Antibody Fv mutations against a DUF1876 domain-containing protein

The starting design is an antibody Fv that sits across strands and loops of a DUF1876 domain-containing protein from Acidobacteriota. Every structure and outcome here is a computational prediction, not a measurement.

Target: MQTQLKKQFAPIANDEKRIDVSIENGQAVIKMATWTDGLGWNTQKTIALEAELVEDLHRALASARVRLRSAEIGEAVDGSARILGFPSSS

Starting design: VH: QVQLQQWGAGLLKPSETLSLTCGVYGESLSRSFWSWVRQPPGKRLEWIGEINHRGSTNYHPSLKSRVTISLDMSKNQFSLNLTSVTAADTAVYFCARFSPSNLKGLDPWGQGTLVTVSS VL: DIQMTQSPSFVSASVGDRVTITCRASQGITMYLAWYQQKPGKAPKLVIYAASSLASGVPSRFSGSGSGTEFTLTISSLQPEDFATYYCQHFYQRPSFGQGTKLEIK

Computed backbone of the complex, before any changes:
């Protein structure tokens, strides 16, 4: 039996966006939906990524997460006192 | 614990406006989406519509011209108005919560209100 | 809009039986499907959400499976309190319900 790599991961959602991730035909398929007046949830984008691109995207998202947390820390501290911001690498 | 309690007139004549209110206890209206569902006697559940936490709505196409769902943030209540009723609108009407960030379907539900339309 | 079709419409079963109810969507809804239990004169009660996740307070004899267009609700060993009407409902787009499956005691 040939590889049947097919997987649907648990949805990622908040009040405004849904992200569905699945594995189909050897690719990661990512769907994003938003809630639209008169229609409700409606898929806006679908992308399919080979494993190599998934690895690179994972690294970019990990870097983005760090930088987004640093901006949050800087914003919170600036609200109470002046402190030097964190420099970004890359 | 979130609880929903609903009220409104249960006996209407044709052409009148159905008006139901759902009170929400234990959660602010701004934390979830809010729905109305009805069930004609002996028939399936029928989704009527929903209102999101920002006041935007989505209605069943067959009812869209007659239905309005509204929020009252000051009373923590939401409502259903259905205009120009006929006998086909006779049903038990339910309010329900949908929590979009948890993807948990409709939970909890109000107790239901039988609305009868007769001449 | 997405149509939900349940089968069977009616099940006659005994306490202790294993029962499976099927729900088919007219197009893909990924995992955005819920199952509800409704007893006469009562509001529906959430049993399964996200196709396979058990709702709070629901006995473990209930399970759900499926994704895409084909979904099942299974009760592994029926208890007297499980005789009710069961509905599937999607919330992928504008929500809609299946026609229901009435589960009666044989």
């Amino acid at each position: 039996m040939q590889t049947q790599l097919k997987k649907q991961f648990a949805p990622i959602a908040n009040d405004e966006k849904r992200i569905d991730v699945s594995i189909e035909n050897g690719q990661a398929v990512i769907k994003m939906a938003t809630w639209t007046d008169g229609l409700g949830w409606n898929t806006q984008k679908t992308i399919a990524l080979e494993a190599e691109l998934v690895e690179d995207l994972h690294r970019a998202l990990a870097s983005a997460r760090v930088r987004l947390r640093s901006a949050e820390i800087g914003e919170a501290v600036d609200g109470s006192a002046r402190i030097l911001g964190f420099p970004s690498s890359s | 614990q979130v609880q929903l309690q609903q009220w409104g007139a249960g006996l209407l004549k044709p052409s009148e406006t159905l008006s139901l209110t759902c009170g929400v206890y234990g959660e602010s209206l701004s934390r979830s989406f809010w729905s109305w569902v009805r069930q004609p006697p002996g028939k399936r559940l029928e989704w009527i519509g929903e209102i999101n936490h920002r006041g935007s709505t989505n209605y069943h196409p067959s009812l869209k011209s007659r239905v309005t769902i509204s929020l009252d943030m000051s009373k923590n209540q939401f409502s259903l108005n259905l205009t120009s009723v006929t006998a086909a609108d006779t049903a038990v009407y339910f309010c329900a919560r949908f929590s979009p960030s948890n993807l948990k379907g409709l939970d909890p539900w109000g107790q239901g209100t039988l609305v009868t339309v007769s001449s | 809009d997405i149509q939900m079709t349940q089968s069977p419409s009616f099940v006659s079963a005994s306490v202790g039986d294993r029962v499976t109810i099927t729900c088919r969507a007219s197009q893909g809804i990924t995992m955005y499907l819920a199952w509800y239990q409704q007893k006469p004169g009562k509001a529906p009660k959430l049993v399964i959400y996200a196709a396979s996740s058990l709702a709070s307070g629901v006995p473990s004899r209930f399970s759900g499976s499926g994704s895409g267009t084909e979904f099942t609700l299974t009760i592994s060993s029926l208890q007297p309190e499980d005789f009710a009407t069961y509905y599937c409902q999607h919330f992928y787009q504008r929500p809609s319900f299946g026609q229901g499956t009435k589960l009666e005691i044989k």

Binder residues carry HC (heavy chain) or LC (light chain), and numbering is sequential along each chain. CDR-H2 surrounds target W35, hydrogen bonds through its backbone to target D37 and G38, and pairs HC R54 with target E16. CDR-H3 lies along the target loop from P11 to D15, while the light chain meets target Q8, P11, R18, D20 and T43. This is the first working design, meaning the best so far.

1. Q: Only designs predicted to improve binding are kept. Does HC F33Y/HC S56A/LC R94T qualify?
A: It doesn't; predicted binding falls sharply. In the working design, HC F33 rests against target D15 and W35, HC S56 meets target W35 and D37, and LC R94 grazes target G38 and L39. The new design cannot be placed reliably, so contacts cannot show which mutation is responsible.

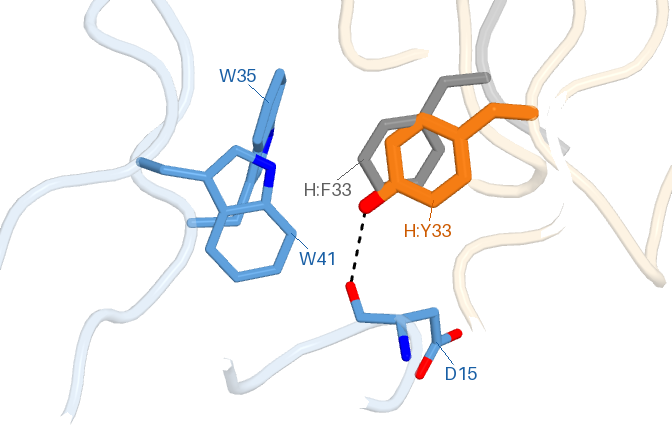
HC F33Y near target D15, W35 and W41, with the old side chain gray, the new one orange and target residues blue. Only one of the repeated predictions is pictured each time, with dashes for its possible hydrogen bonds; the text follows the consensus of the predictions, so the two can differ.

2. Q: Following HC S56G, how does the binder compare with the working design?
A: It is predicted to bind better, and becomes the working design. Serine presses against target W35 and D37, whereas glycine only brushes them. Elsewhere, LC T30, LC M31 and LC S67 gain contacts with target D20, F9 and Q8, respectively. Removing the side chain may relieve crowding or free the loop, letting the light chain settle closer.

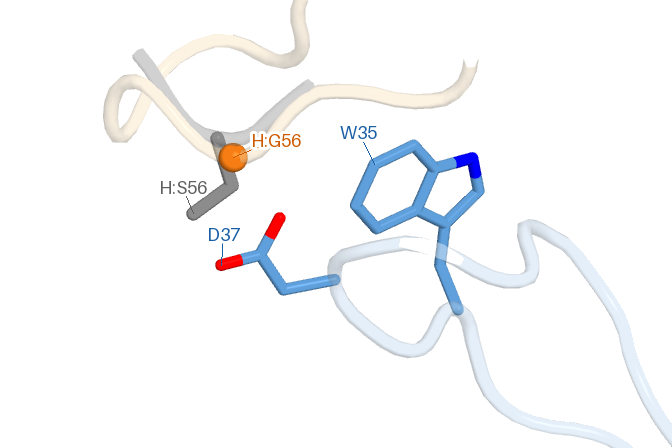
HC S56G beside target W35 and D37.

3. Q: Does HC G56K make the binder bind better?
A: No, it is predicted to bind worse, so glycine stays. Lysine lies against target D37 without forming a salt bridge. HC N58 gains contact with target G38 and LC Y32 a hydrogen bond to target R18, but the light-chain contacts that came with glycine disappear. This again suggests that a side chain here hinders the overall fit.

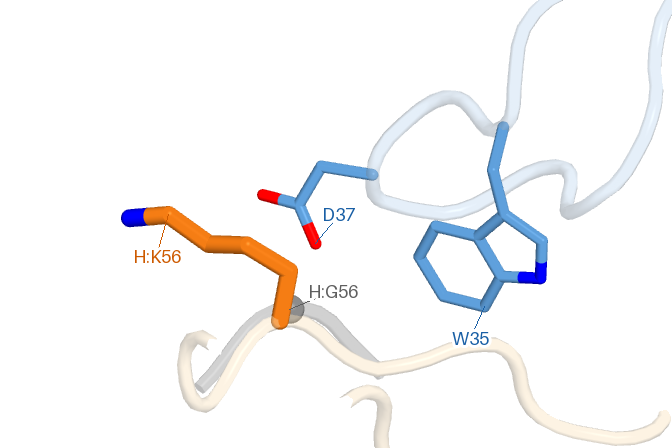
HC G56K beside target W35 and D37.

4. Q: Does HC T57Y/HC P100Y/LC Y32K reduce affinity for the target?
A: Yes, predicted affinity drops greatly, and no dependable pose emerges. Beforehand, HC T57 bonds through its backbone to target D37 and G38, HC P100 touches target D15, and LC Y32 covers target P11, R18 and D20, hydrogen bonding to the last. Added bulk or a lysine near target R18 could be harmful, but the effects cannot be separated.

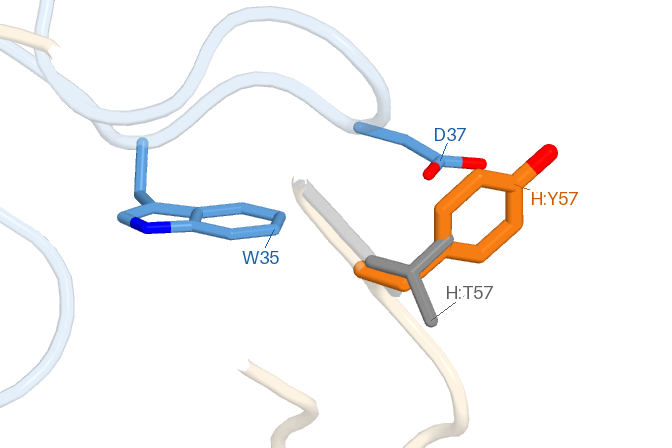
HC T57Y laid onto the earlier design's pose, with target W35 and D37.

5. Q: Might the LC F91Y design be expected to bind more poorly?
A: No; predicted binding is similar, and the working design stands. Both residues hydrogen bond to target R18 through the backbone, an interaction that does not need the added hydroxyl. LC M31 loses contact with target F9 at no evident cost.

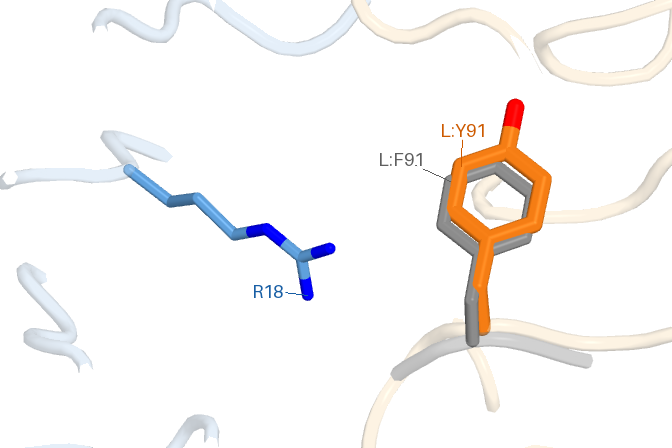
LC F91Y beside target R18.

6. Q: Does HC S99N/HC K104L gain or lose affinity compared with the working design?
A: Neither; computed affinity is about the same, and the pair is not kept. These CDR-H3 positions make no lasting target contact before or after, which probably explains why even removing a charge matters little.

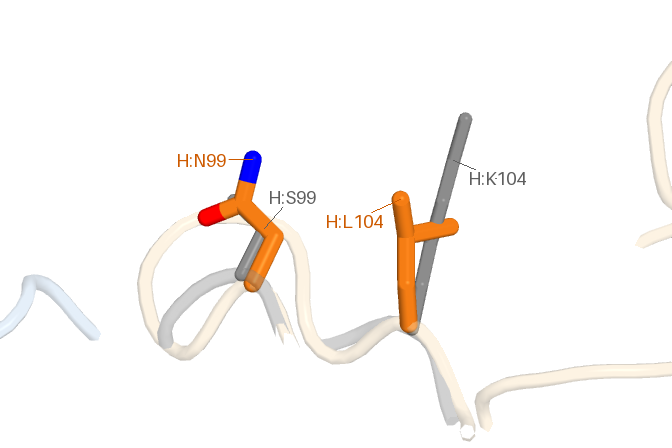
HC S99N/HC K104L, with no target residue close enough to draw.

7. Q: Does LC S53N qualify as an improvement worth keeping?
A: It doesn't; predicted binding is flat. One small polar residue replaces another in CDR-L2, and neither consistently reaches the target.

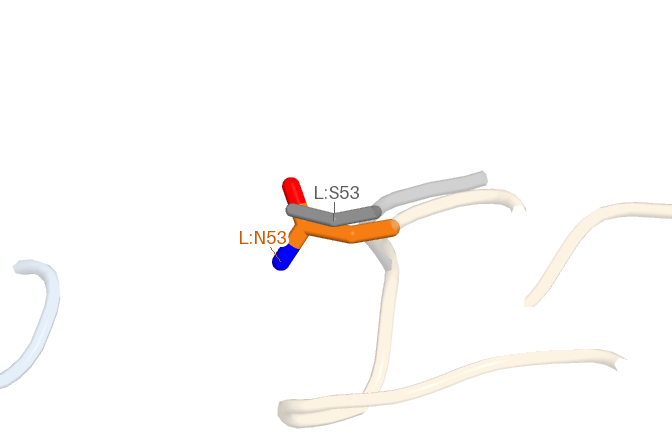
LC S53N, with no target residue close enough to draw.

8. Q: With HC N52M/LC T30E, how does binding compare with the working design?
A: It is predicted to be weaker. HC M52 lies against target W35, as asparagine does. LC E30 forms a salt bridge with target K31, but gives up threonine's contact with target Q8 and puts a negative charge beside target D20. Contacts from HC S101, LC M31 and LC S67 to target N14, F9 and Q8 also go. Repulsion may outweigh the salt bridge, although the methionine could contribute.

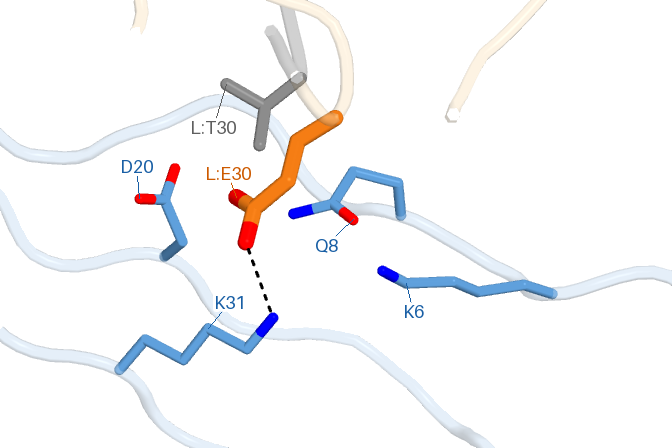
LC T30E among target K6, Q8, D20 and K31.

9. Q: Does HC S101P/LC Y32W/LC F91Y strengthen binding?
A: Yes, predicted binding goes up, and all three mutations join the working design. Each keeps its contacts: HC P101 with target N14, LC W32 with target P11, R18 and D20, and the LC Y91 backbone with target R18. LC T30 adds a hydrogen bond to target D20, while LC M31 leaves target F9. Proline may stiffen the loop and tryptophan may cover its patch more fully. LC F91Y alone is neutral in design 5, but neither other mutation is isolated.

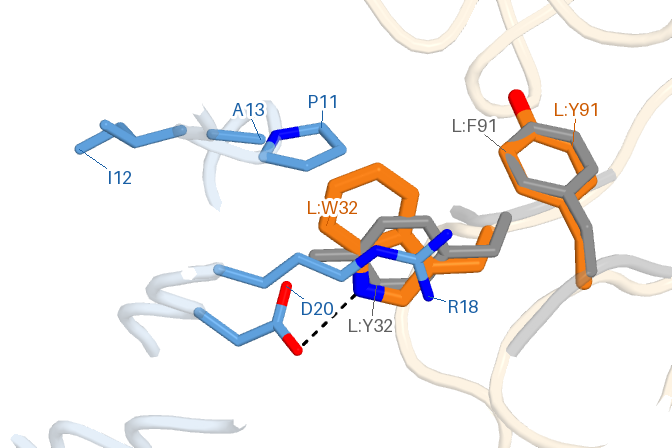
LC Y32W/LC F91Y with target P11, I12, A13, R18 and D20.

10. Q: Does HC G56D/HC N58H/LC Y92R lower the binder's affinity?
A: Yes, modelled affinity is far lower, and the pose shifts. HC D56 makes no stable contact, perhaps repelled by target D37. HC H58 keeps target W35 but loses target L39 and G40. LC R92 trades hydrogen bonds to target R18 and T43 for a salt bridge with target D20, close to the like charge of target K31. HC F33 and HC E50 also let go of target W35, and new contacts elsewhere with target D15 and W35 apparently fail to compensate.

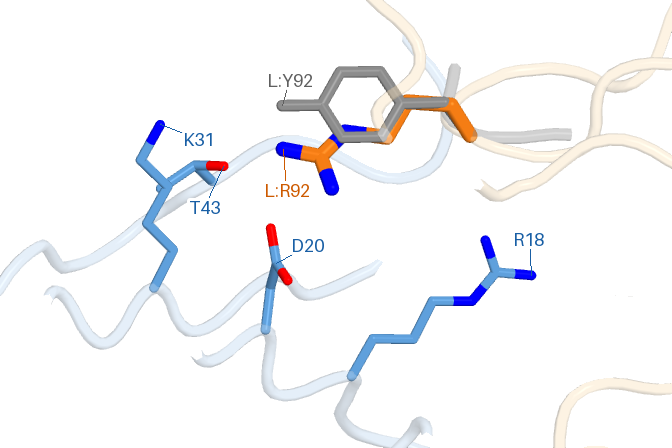
LC Y92R among target R18, D20, K31 and T43.

11. Q: Might HC E50Y/HC F98D be expected to weaken binding?
A: Yes, poorer binding is expected. HC Y50 still touches target W35 but lacks glutamate's hydrogen bond to it. HC D98 loses phenylalanine's light touch on target R18 and forms no salt bridge. Target D37 now bonds to HC N52 instead of the HC T57 backbone. Either the lost bond to target W35 or the lost ring could explain the decline.

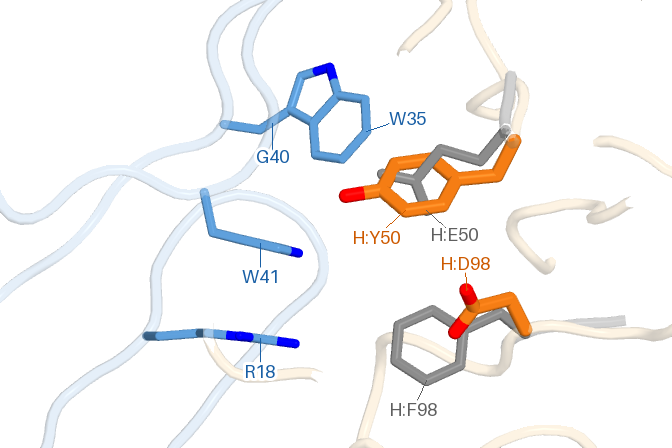
HC E50Y/HC F98D with target R18, W35, G40 and W41.

12. Q: Is affinity gained or lost with HC P101S/LC Y91P?
A: Much predicted affinity is lost, and the binder has no reliable placement. HC P101 contacts target N14, as serine does in earlier designs, while LC Y91 bonds to target R18 through its backbone. The new proline is the likelier culprit because it constrains that backbone, though it is not tested alone.

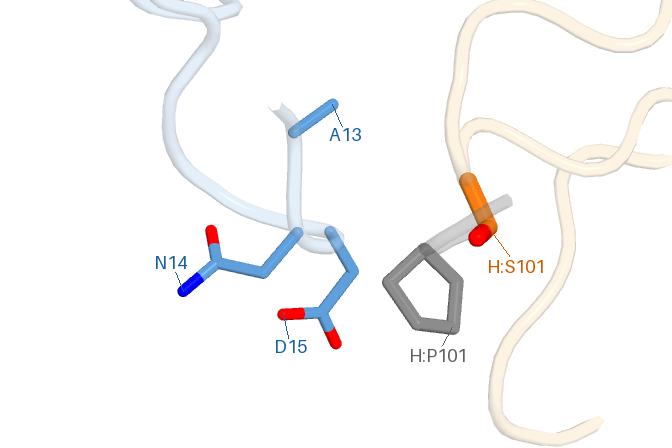
HC P101S laid onto the earlier design's pose, with target A13, N14 and D15.

13. Q: Does HC F98Y/HC S99N qualify for a place in the working design?
A: It qualifies; predicted binding goes up, and both mutations are kept. Where phenylalanine only skims target R18, HC Y98 hydrogen bonds to it and rests against target W41. HC N99, like serine, has no steady contact and also appears in the neutral design 6. Tyrosine's hydroxyl is therefore the probable source of the gain, though no design isolates it.

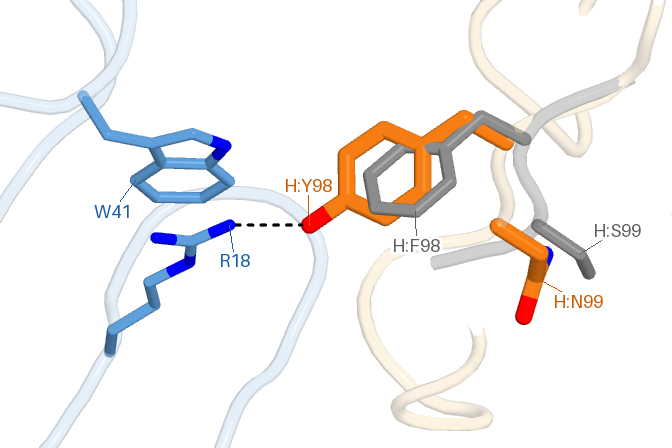
HC F98Y/HC S99N with target R18 and W41.

14. Q: Following HC Y98W/LC Y92F/LC R94M, how does the binder compare with the working design?
A: It is predicted to bind far worse. HC W98 loses both target R18 and W41. LC F92 keeps the backbone bond to target R18, and neither LC R94 nor LC M94 holds a contact. HC P100, HC P101 and LC A50 lose target D15, N14 and P11, respectively. The larger ring may displace CDR-H3, although the light-chain mutations may share the blame.

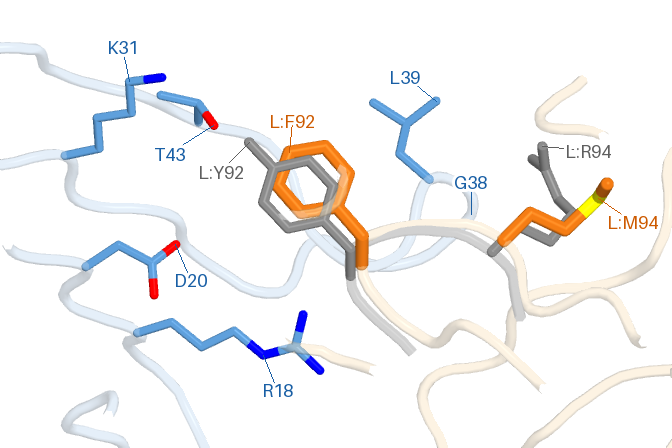
LC Y92F/LC R94M with target R18, D20, K31, G38, L39 and T43.

15. Q: Does LC T30G/LC M31S/LC W32Y make the binder bind better?
A: No, it is predicted to bind worse. LC G30 and LC S31 merely graze target Q8, giving up threonine's hydrogen bond to target D20 and methionine's contact with target P11. LC Y32 covers the same residues as tryptophan and adds a hydrogen bond to target R18. HC Y98 gains one to target W41, while LC A50 loses target P11. The new bonds seem not to repay the lost packing.

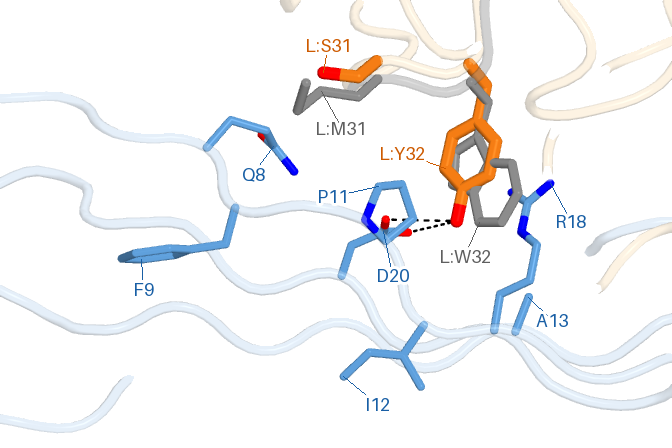
LC W32Y/LC M31S with target Q8, F9, P11, I12, A13, R18 and D20.

The best overall is design 13, carrying HC S56G/HC F98Y/HC S99N/HC S101P/LC Y32W/LC F91Y. It is predicted to bind far better than the start, with moderate confidence in its modelled interface.

Final design: VH: QVQLQQWGAGLLKPSETLSLTCGVYGESLSRSFWSWVRQPPGKRLEWIGEINHRGGTNYHPSLKSRVTISLDMSKNQFSLNLTSVTAADTAVYFCARYNPPNLKGLDPWGQGTLVTVSS VL: DIQMTQSPSFVSASVGDRVTITCRASQGITMWLAWYQQKPGKAPKLVIYAASSLASGVPSRFSGSGSGTEFTLTISSLQPEDFATYYCQHYYQRPSFGQGTKLEIK

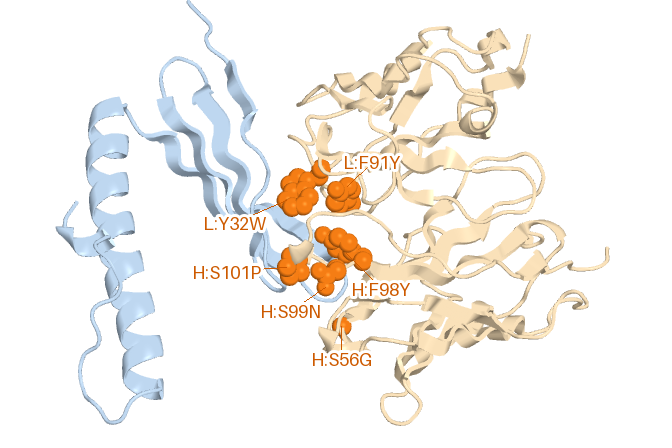
The final complex, with the target pale blue, the binder pale orange and side chains that differ from the start as orange spheres.

The predictions favor a binder that holds two patches. Around target W35, they favor aromatic HC F33, hydrogen-bonding HC E50, and compact, polar HC N52 and HC N58, with no side chain at HC 56 and the HC T57 backbone bonded to target D37 and G38. Around target P11, R18 and D20, they favor tyrosine at HC 98, a large aromatic at LC 32, neutral LC T30 and LC M31 for packing, and backbone bonds from LC 91 and LC 92. Prolines at HC 100 and HC 101 suit the target loop at N14 and D15.

The predictions disfavor lysine at HC 56. On the less certain evidence of combined mutations, they also disfavor an acid at LC 30, positive charges at LC 32 or LC 92, proline at LC 91, aspartate or tryptophan at HC 98, and smaller side chains across CDR-L1. Opposite charges lie close together on this target, so a new salt bridge can bring a repulsion with it.